# Tuning a minibinder against cytidine deaminase

The target is cytidine deaminase from Mycobacterium tuberculosis, an enzyme that converts cytidine to uridine. The site is made mostly of loops, which expose aromatic side chains, backbone groups and an arginine.

Target sequence: PDVDWNMLRGNATQAAAGAYVPYSRFAVGAAALVDDGRVVTGCNVENVSYGLTLCAECAVVCALHSTGGGRLLALACVDGHGSVLMPCGRCRQVLLEHGGSELLIDHPVRPRRLGDLLPDAFGLDDLPRERR

Starting minibinder, 65 residues: GAPYTRDELLAALEFDMEEAEGRDPRMFAILEEMYRYVDAVPSQRFTPAQEEQIAEFYRRLHALH

Predicted starting complex, target first:
């Protein structure tokens, strides 16, 4: 599909302005196109306990479901200056469940399939079928 | 200024270290280094230079993922 990456990056940059990052001072914003045409956004929210920090991509997944569900088609992540970031490994696994391997991820050169970013991928087909 | 005191940060680090111990040795190592740094600070409030060092520890933790 034709993805308006400039629009997604703009929404992600706006979302990054809301980030709560008093610990690292590194703001991240994210924006994603949903299969029904919605755009959902999120920003990172840190906690003094690092393990409780919430990433921008997870906030996008929360917004996806709180505004009606569906599947993610494309996602852009940016820092607080609007520069494109790649999602971290943990966030790639979360995104895989909600957009699949064909989810398009923004990249400075050209968009990448999420599946191509997981070369040692541990996909849902590789997991035991225990659900929690 | 930082929204945390020395003792609040030490408590949070102890929590994160307990969760990482035996499960994530790379994360544990960074947390332990950070704990030693913060434990050596003599006051509850940090100087701007100390806040920047603490932020760098958080960025190192972030980069593991």
């Amino acid at each position: 599909p034709d993805v308006d990456w400039n629009m997604l990056r703009g929404n992600a940059t706006q979302a990054a302005a809301g980030a709560y990052v008093p610990y690292s001072r590194f703001a991240v914003g994210a924006a994603a196109l949903v299969d029904d045409g919605r755009v959902v956004t999120g920003c990172n929210v840190e906690n003094v306990s690092y393990g409780l920090t919430l990433c921008a991509e997870c906030a996008v997944v929360c917004a996806l479901h709180s505004t009606g569900g569906g599947r993610l088609l494309a996602l852009a992540c940016v820092d607080g200056h609007g520069s494109v970031l790649m999602p971290c490994g943990r966030c790639r696994q979360v995104l895989l469940e909600h957009g699949g391997s064909e989810l398009l991820i923004d990249h400075p050169v050209r968009p990448r399939r999420l599946g191509d970013l997981l070369p040692d991928a541990f996909g849902l087909d590789d997991l035991p079928r225990e659900r929690r | 200024g930082a929204p945390y005191t020395r003792d609040e940060l030490l408590a949070a680090l102890e929590f994160d270290m307990e969760e990482a111990e035996g499960r994530d040795p790379r994360m544990f190592a960074i947390l332990e280094e950070m704990y030693r740094y913060v434990d050596a600070v003599p006051s509850q409030r940090f100087t701007p230079a100390q806040e920047e060092q603490i932020a760098e520890f958080y960025r190192r933790l972030h980069a593991l993922h």

All structures and binding effects described here are predicted by computer, not measured in a laboratory. Each candidate is made from the best design so far, called the reference, and compared with it. Residues belong to the binder unless marked as the target's.

## Tyr4 to Leu, Asp16 to Tyr, Ala55 to His

Loop residue Tyr4 rests on target Tyr23, and Ala55 in helix 3 meets target Ser24. Asp16 in helix 1 hydrogen-bonds to the backbone of target Tyr50 and Gly51. Where does this candidate stand in predicted binding?

Behind the reference, with no reliable pose. Losing Asp16's hydrogen bonds is a plausible cause, though no mutation is isolated.

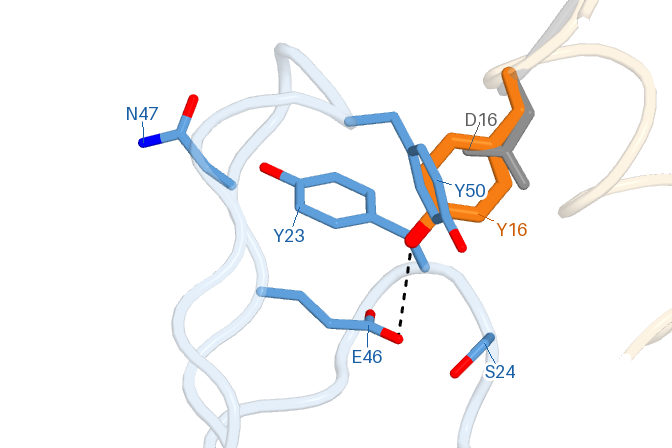
Asp16 to Tyr near target Asn47 and Tyr50, with the old binder overlaid on the new pose (old side chain gray, new orange, target blue). Only one of the repeated predictions is pictured each time, with dashes for its possible hydrogen bonds; a bond that most other predictions lack is treated as absent in the text.

## Phe15 to Ser, Ala55 to Leu

Phe15 in helix 1 touches target Leu52, and Ala55 touches target Ser24. Is this pair a predicted gain or loss for binding?

Seemingly neither, so the reference stays. Ser15 loses contact, while Leu55 reaches target Ser24 and Arg25. The added packing may offset the loss of the Glu51 and Glu52 salt bridges to that arginine.

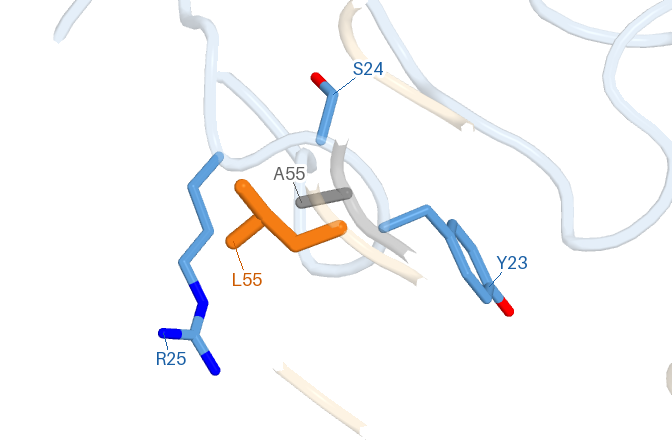
Ala55 to Leu beside target Tyr23, Ser24 and Arg25.

## Ala29 to Glu, His62 to Met

Ala29 in helix 2 has no lasting target contact, and His62 in helix 3 only grazes target Phe26 and Tyr50. Is this candidate predicted to be a stronger binder?

Yes, stronger, and it becomes the reference. Met62 settles against target Phe26, as does Arg59. Since Glu29 stays off the interface, the likelier explanation is that flexible, nonpolar methionine suits the aromatic ring.

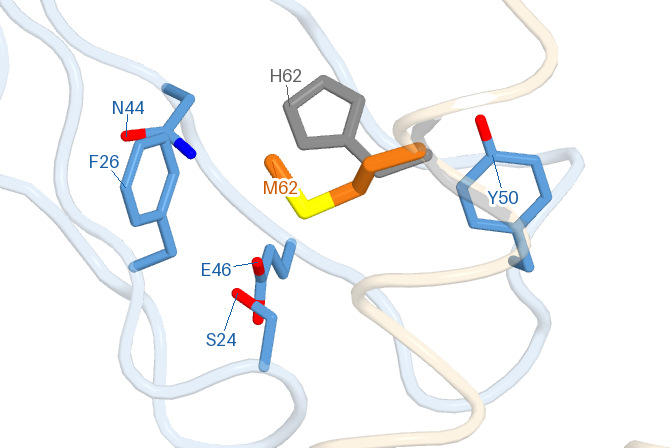
His62 to Met near target Phe26 and Tyr50.

## Asp16 to Gln, Arg59 to Leu, His65 to Met

All three original residues hydrogen-bond to the target: Asp16 to its Tyr50 and Gly51 backbone, Arg59 in helix 3 to its Ser24 backbone, and terminal His65 to its Tyr50 and Gly89. Imagine making these mutations together. How would predicted affinity compare?

Lower than the reference. No dependable pose emerges, perhaps because several polar anchors change at once.

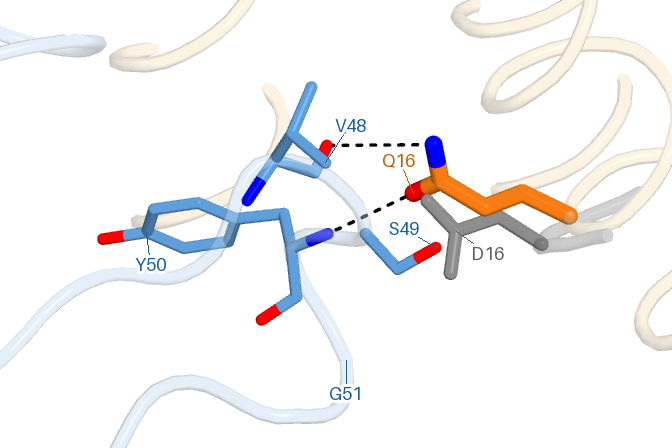
Asp16 to Gln beside target Ser49, Tyr50 and Gly51.

## Ala2 to Pro, Glu51 to Gln

Ala2, in the opening loop, is off the interface. Glu51 in helix 3 forms a salt bridge with target Arg25. Where does this candidate stand in modelled binding?

Level with the reference, which stays. Pro2 makes no contact, and Gln51 hydrogen-bonds to target Arg25. A neutral partner seems sufficient here while Glu52 still supplies a charge.

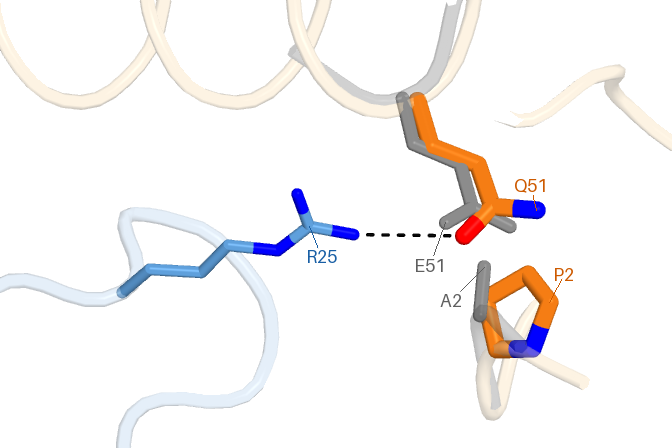
Glu51 to Gln and Ala2 to Pro, with target Arg25.

## Tyr4 to Val, Asp16 to Thr, Met62 to Val

Tyr4 lies against target Tyr23 and Val48, Asp16 bonds to the backbone of target Tyr50 and Gly51, and Met62 meets target Phe26. Are these mutations a predicted gain or loss?

Seemingly a large loss, and the binder cannot be placed with confidence. The short, branched replacements may fail to reach their partners, but the blame cannot be divided among them.

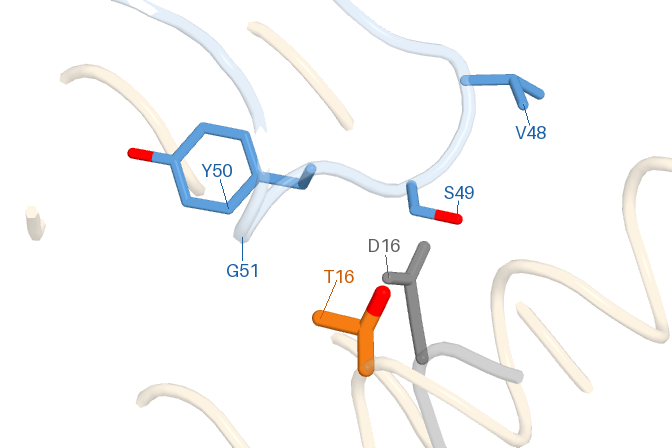
Asp16 to Thr beside target Ser49, Tyr50 and Gly51.

## Pro3 to Leu, Ala12 to Val, Tyr58 to Phe

Loop residue Pro3 touches target Pro22 and Tyr23, and Ala12 in helix 1 touches target Val48 and Ser49. Tyr58 in helix 3 sits among target Tyr23, Ser24 and Tyr50, hydrogen-bonding to the target's Val48 backbone. Is this candidate expected to bind more strongly?

No, more weakly. All three positions keep their packing, but Phe58 lacks the bonding hydroxyl, and Asp16 trades its backbone bonds for one to target Ser49. These lost backbone bonds may explain the decline.

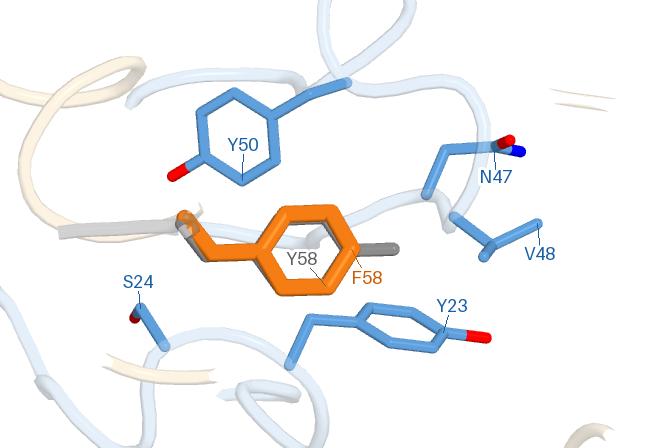
Tyr58 to Phe among target Tyr23, Ser24, Val48 and Tyr50.

## Gly1 to Ser, Glu14 to Arg, Tyr35 to Phe

These positions, in the opening loop, helix 1 and helix 2 respectively, make no persistent target contact. Imagine changing only them. How would computed affinity compare?

Roughly unchanged, and the reference stays. The replacements also remain off the interface, which probably explains their lack of effect.

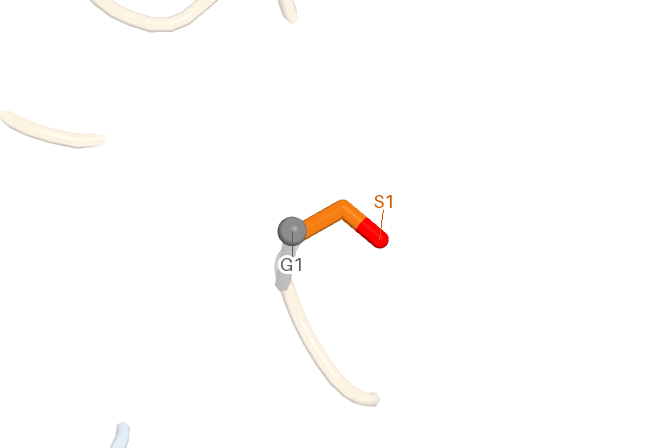
Gly1 to Ser, with no target residue close enough to draw.

## Pro3 to Met, His65 to Met

Pro3 rests on target Pro22 and Tyr23, while His65 hydrogen-bonds to target Tyr50 and Gly89. Where does the double-methionine candidate stand in predicted binding?

Level with the reference, so neither mutation is kept. Met3 touches only target Pro22, and Met65 lies against target Tyr50. Nonpolar contact may compensate for the missing hydrogen bonds.

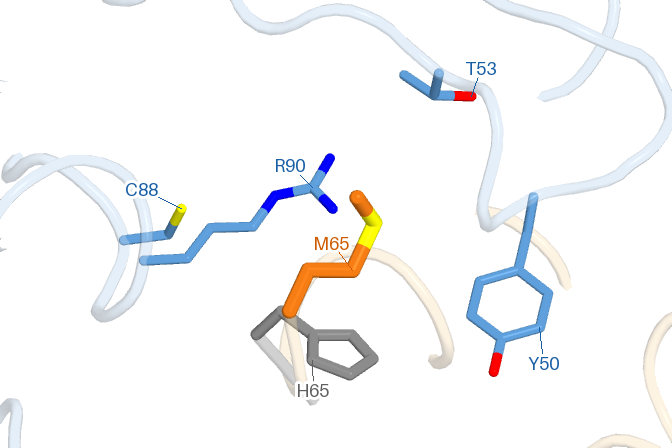
His65 to Met near target Tyr50, Cys88 and Arg90.

## Glu8 to Arg, Tyr35 to Phe, Asp39 to Glu

Glu8 in helix 1 has no regular partner on the target, nor do Tyr35 and Asp39 in helix 2. Is this candidate a predicted gain or loss?

Seemingly a slight gain, and all three mutations enter the reference. Arg8 just brushes target Val48, while the others stay clear. The contacts do little to explain the improvement.

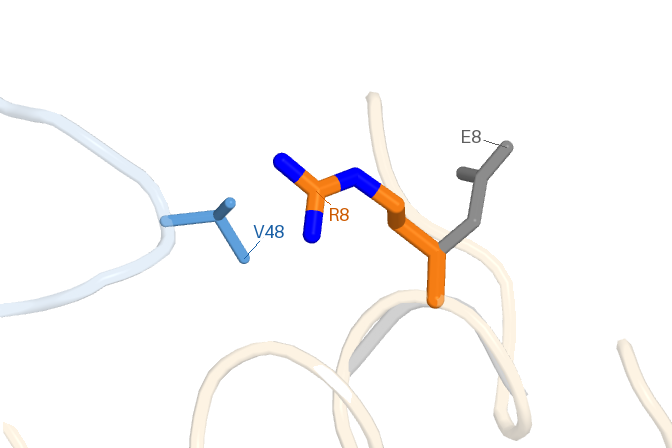
Glu8 to Arg near target Val48.

## Ala55 to Thr, Met62 to Leu

Ala55 contacts target Ser24 and Arg25, and Met62 contacts target Phe26. Is this candidate a stronger binder in the model?

No, it is predicted to bind about as well, and the reference stays. Thr55 retains only target Ser24. Leu62 still meets target Phe26, suggesting that another aliphatic side chain can do methionine's job.

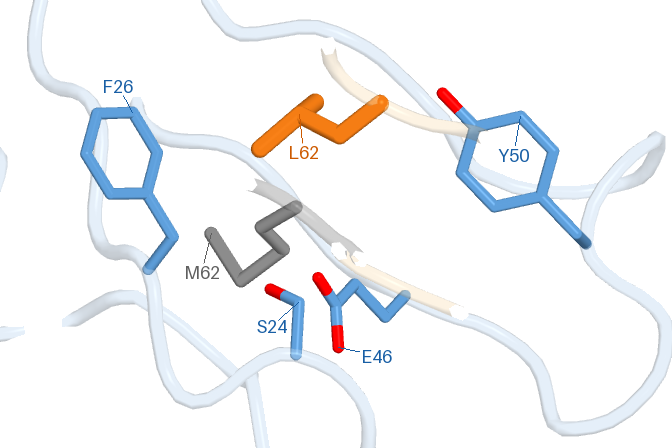
Met62 to Leu near target Phe26 and Tyr50.

## Pro3 to Leu, Tyr4 to Phe

Both original residues lean on target Tyr23, and Pro3 also meets target Pro22. Imagine a binder differing only by this pair. How would its predicted affinity compare?

Comparable, so the reference is unchanged. Leu3 keeps target Pro22 and Phe4 keeps target Tyr23, suggesting that Tyr4's hydroxyl is dispensable. New contacts from Arg26 to target Glu130 and Arg131 bring no evident benefit.

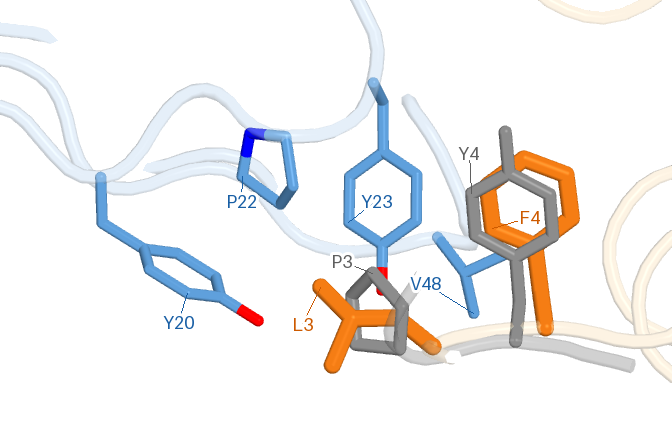
Pro3 to Leu and Tyr4 to Phe beside target Pro22 and Tyr23.

## Arg8 to Glu, Met62 to Phe

Arg8 skims target Val48, and Met62 rests on target Phe26. Where does this candidate stand in computed binding?

Behind the reference. Glu8 loses contact, and Phe62 leaves target Phe26 for the target's Ser24, Glu46, Tyr50 and Thr53. The rigid ring may fit less well than methionine, although restoring Glu8 could also contribute.

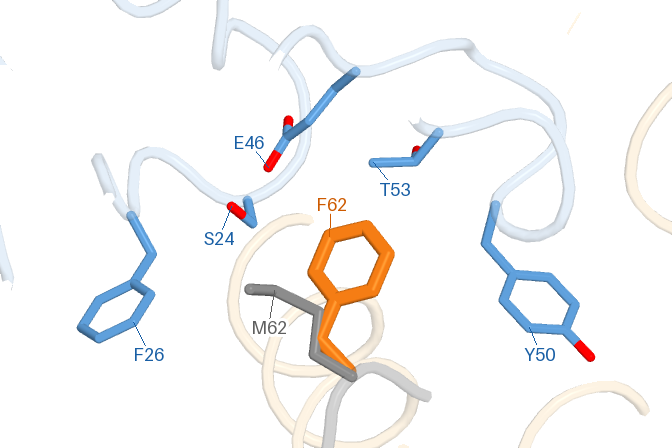
Met62 to Phe among target Ser24, Phe26, Glu46, Tyr50 and Thr53.

## Met27 to Ile, His65 to Tyr

Met27 in helix 2 meets target Tyr50. In this reference, His65 only grazes target Tyr50 and Cys88 through Arg90. Is this pair a predicted gain or loss?

Seemingly a wash, and neither is kept. Ile27 preserves its contact, while Tyr65 bonds to the target's Tyr50 backbone and touches its Thr53 and Cys88. Packing lost by Ala12 and Phe15 may cancel those additions.

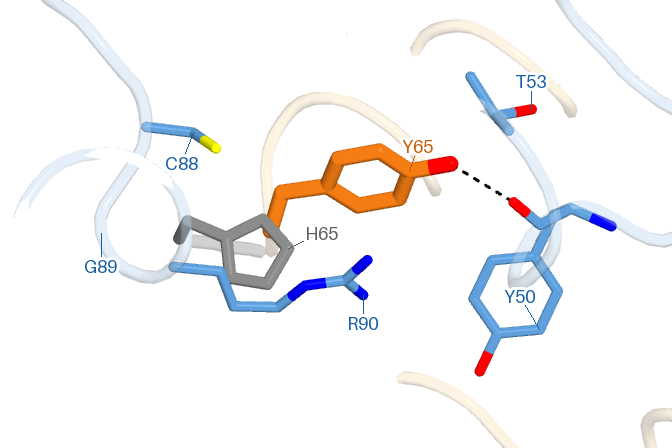
His65 to Tyr beside target Tyr50, Thr53 and Cys88.

## Glu14 to Arg, Met62 to Phe

Glu14 is off the interface, while Met62 lies against target Phe26. Is this candidate predicted to bind more strongly?

No, more weakly. Arg14 makes no contact, and Phe62 touches target Phe26 and Val28, while Phe15 and Asp16 lose some packing. Arg14 appeared earlier in a neutral candidate, so suspicion falls on Phe62, whose bulk may shift the binder even when it reaches target Phe26.

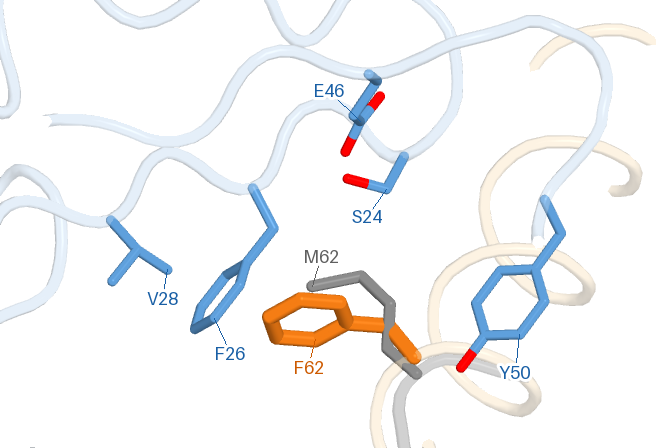
Met62 to Phe near target Phe26 and Val28.

## Pro3 to Val, Leu61 to Met

Pro3 contacts target Pro22 and Tyr23. Leu61 in helix 3 touches target Tyr50 and hydrogen-bonds to it through its own backbone. Imagine making both mutations. How would predicted affinity compare?

Slightly higher, and this becomes the reference. Val3 keeps both partners, Met61 keeps the packing without the hydrogen bond, and Met62 now also reaches target Tyr50. A better fit around that ring may help, but neither mutation is tested alone.

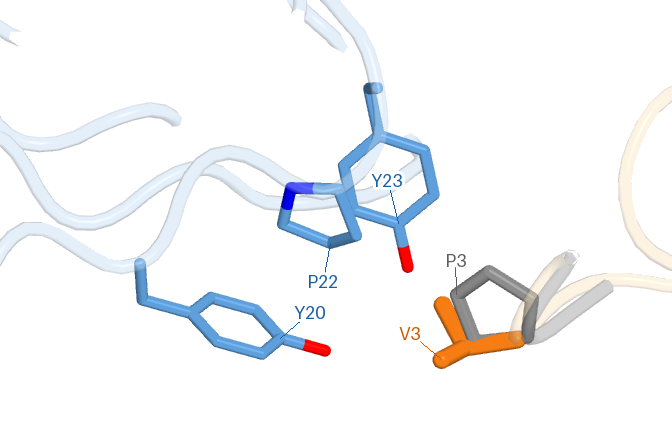
Pro3 to Val beside target Tyr20, Pro22 and Tyr23.

## Glu52 to Gly, Ile54 to Met

In helix 3, Glu52 forms a salt bridge with target Arg25, and Ile54 lightly brushes target Tyr23. Where does this candidate stand in predicted binding?

Far behind the reference. Gly52 scarcely reaches target Arg25, and Met54 remains marginal. Glycine removes the salt bridge and may also loosen the helix carrying much of the interface, though Met54 could share the blame.

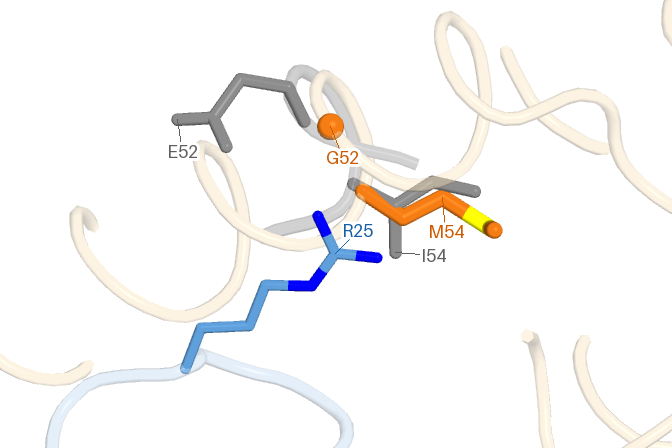
Glu52 to Gly and Ile54 to Met, with target Arg25.

## The resulting design

The best design carries Pro3 to Val, Glu8 to Arg, Ala29 to Glu, Tyr35 to Phe, Asp39 to Glu, Leu61 to Met and His62 to Met. It is predicted to bind far better than the start, with moderate confidence in the modelled interface.

Final sequence: GAVYTRDRLLAALEFDMEEAEGRDPRMFEILEEMFRYVEAVPSQRFTPAQEEQIAEFYRRMMALH

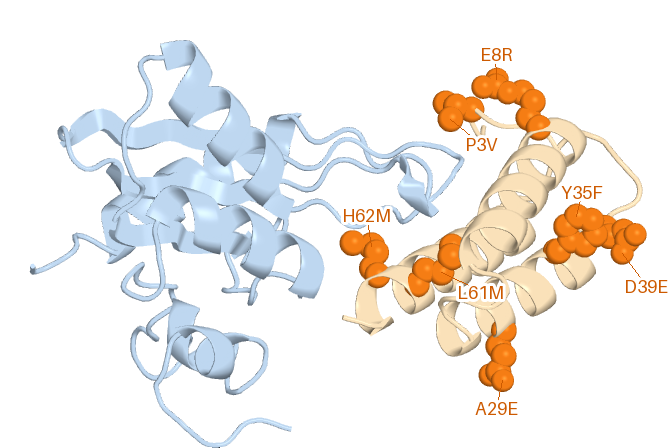
The final complex, with the target pale blue, the binder pale orange and side chains that differ from the start as orange spheres.

## What this target wants from a binder

The predictions favor pliable nonpolar side chains around target Phe26 and Tyr50: methionine or leucine at binder positions 61 and 62, supported by methionine or isoleucine at 27. They also favor hydrogen bonds to the target's backbone, from Asp16 to its Tyr50, Tyr58 to its Val48 and Arg59 to its Ser24. An aromatic ring at position 4 suits target Tyr23, and Glu52 suits target Arg25. Positions 3, 51, 55 and 65 appear more forgiving.

The predictions argue against phenylalanine at 62, glycine at 52, replacing Asp16, and removing either the ring at 4 or the hydroxyl at 58. Each of those mutations comes with others, so these cautions remain inferences.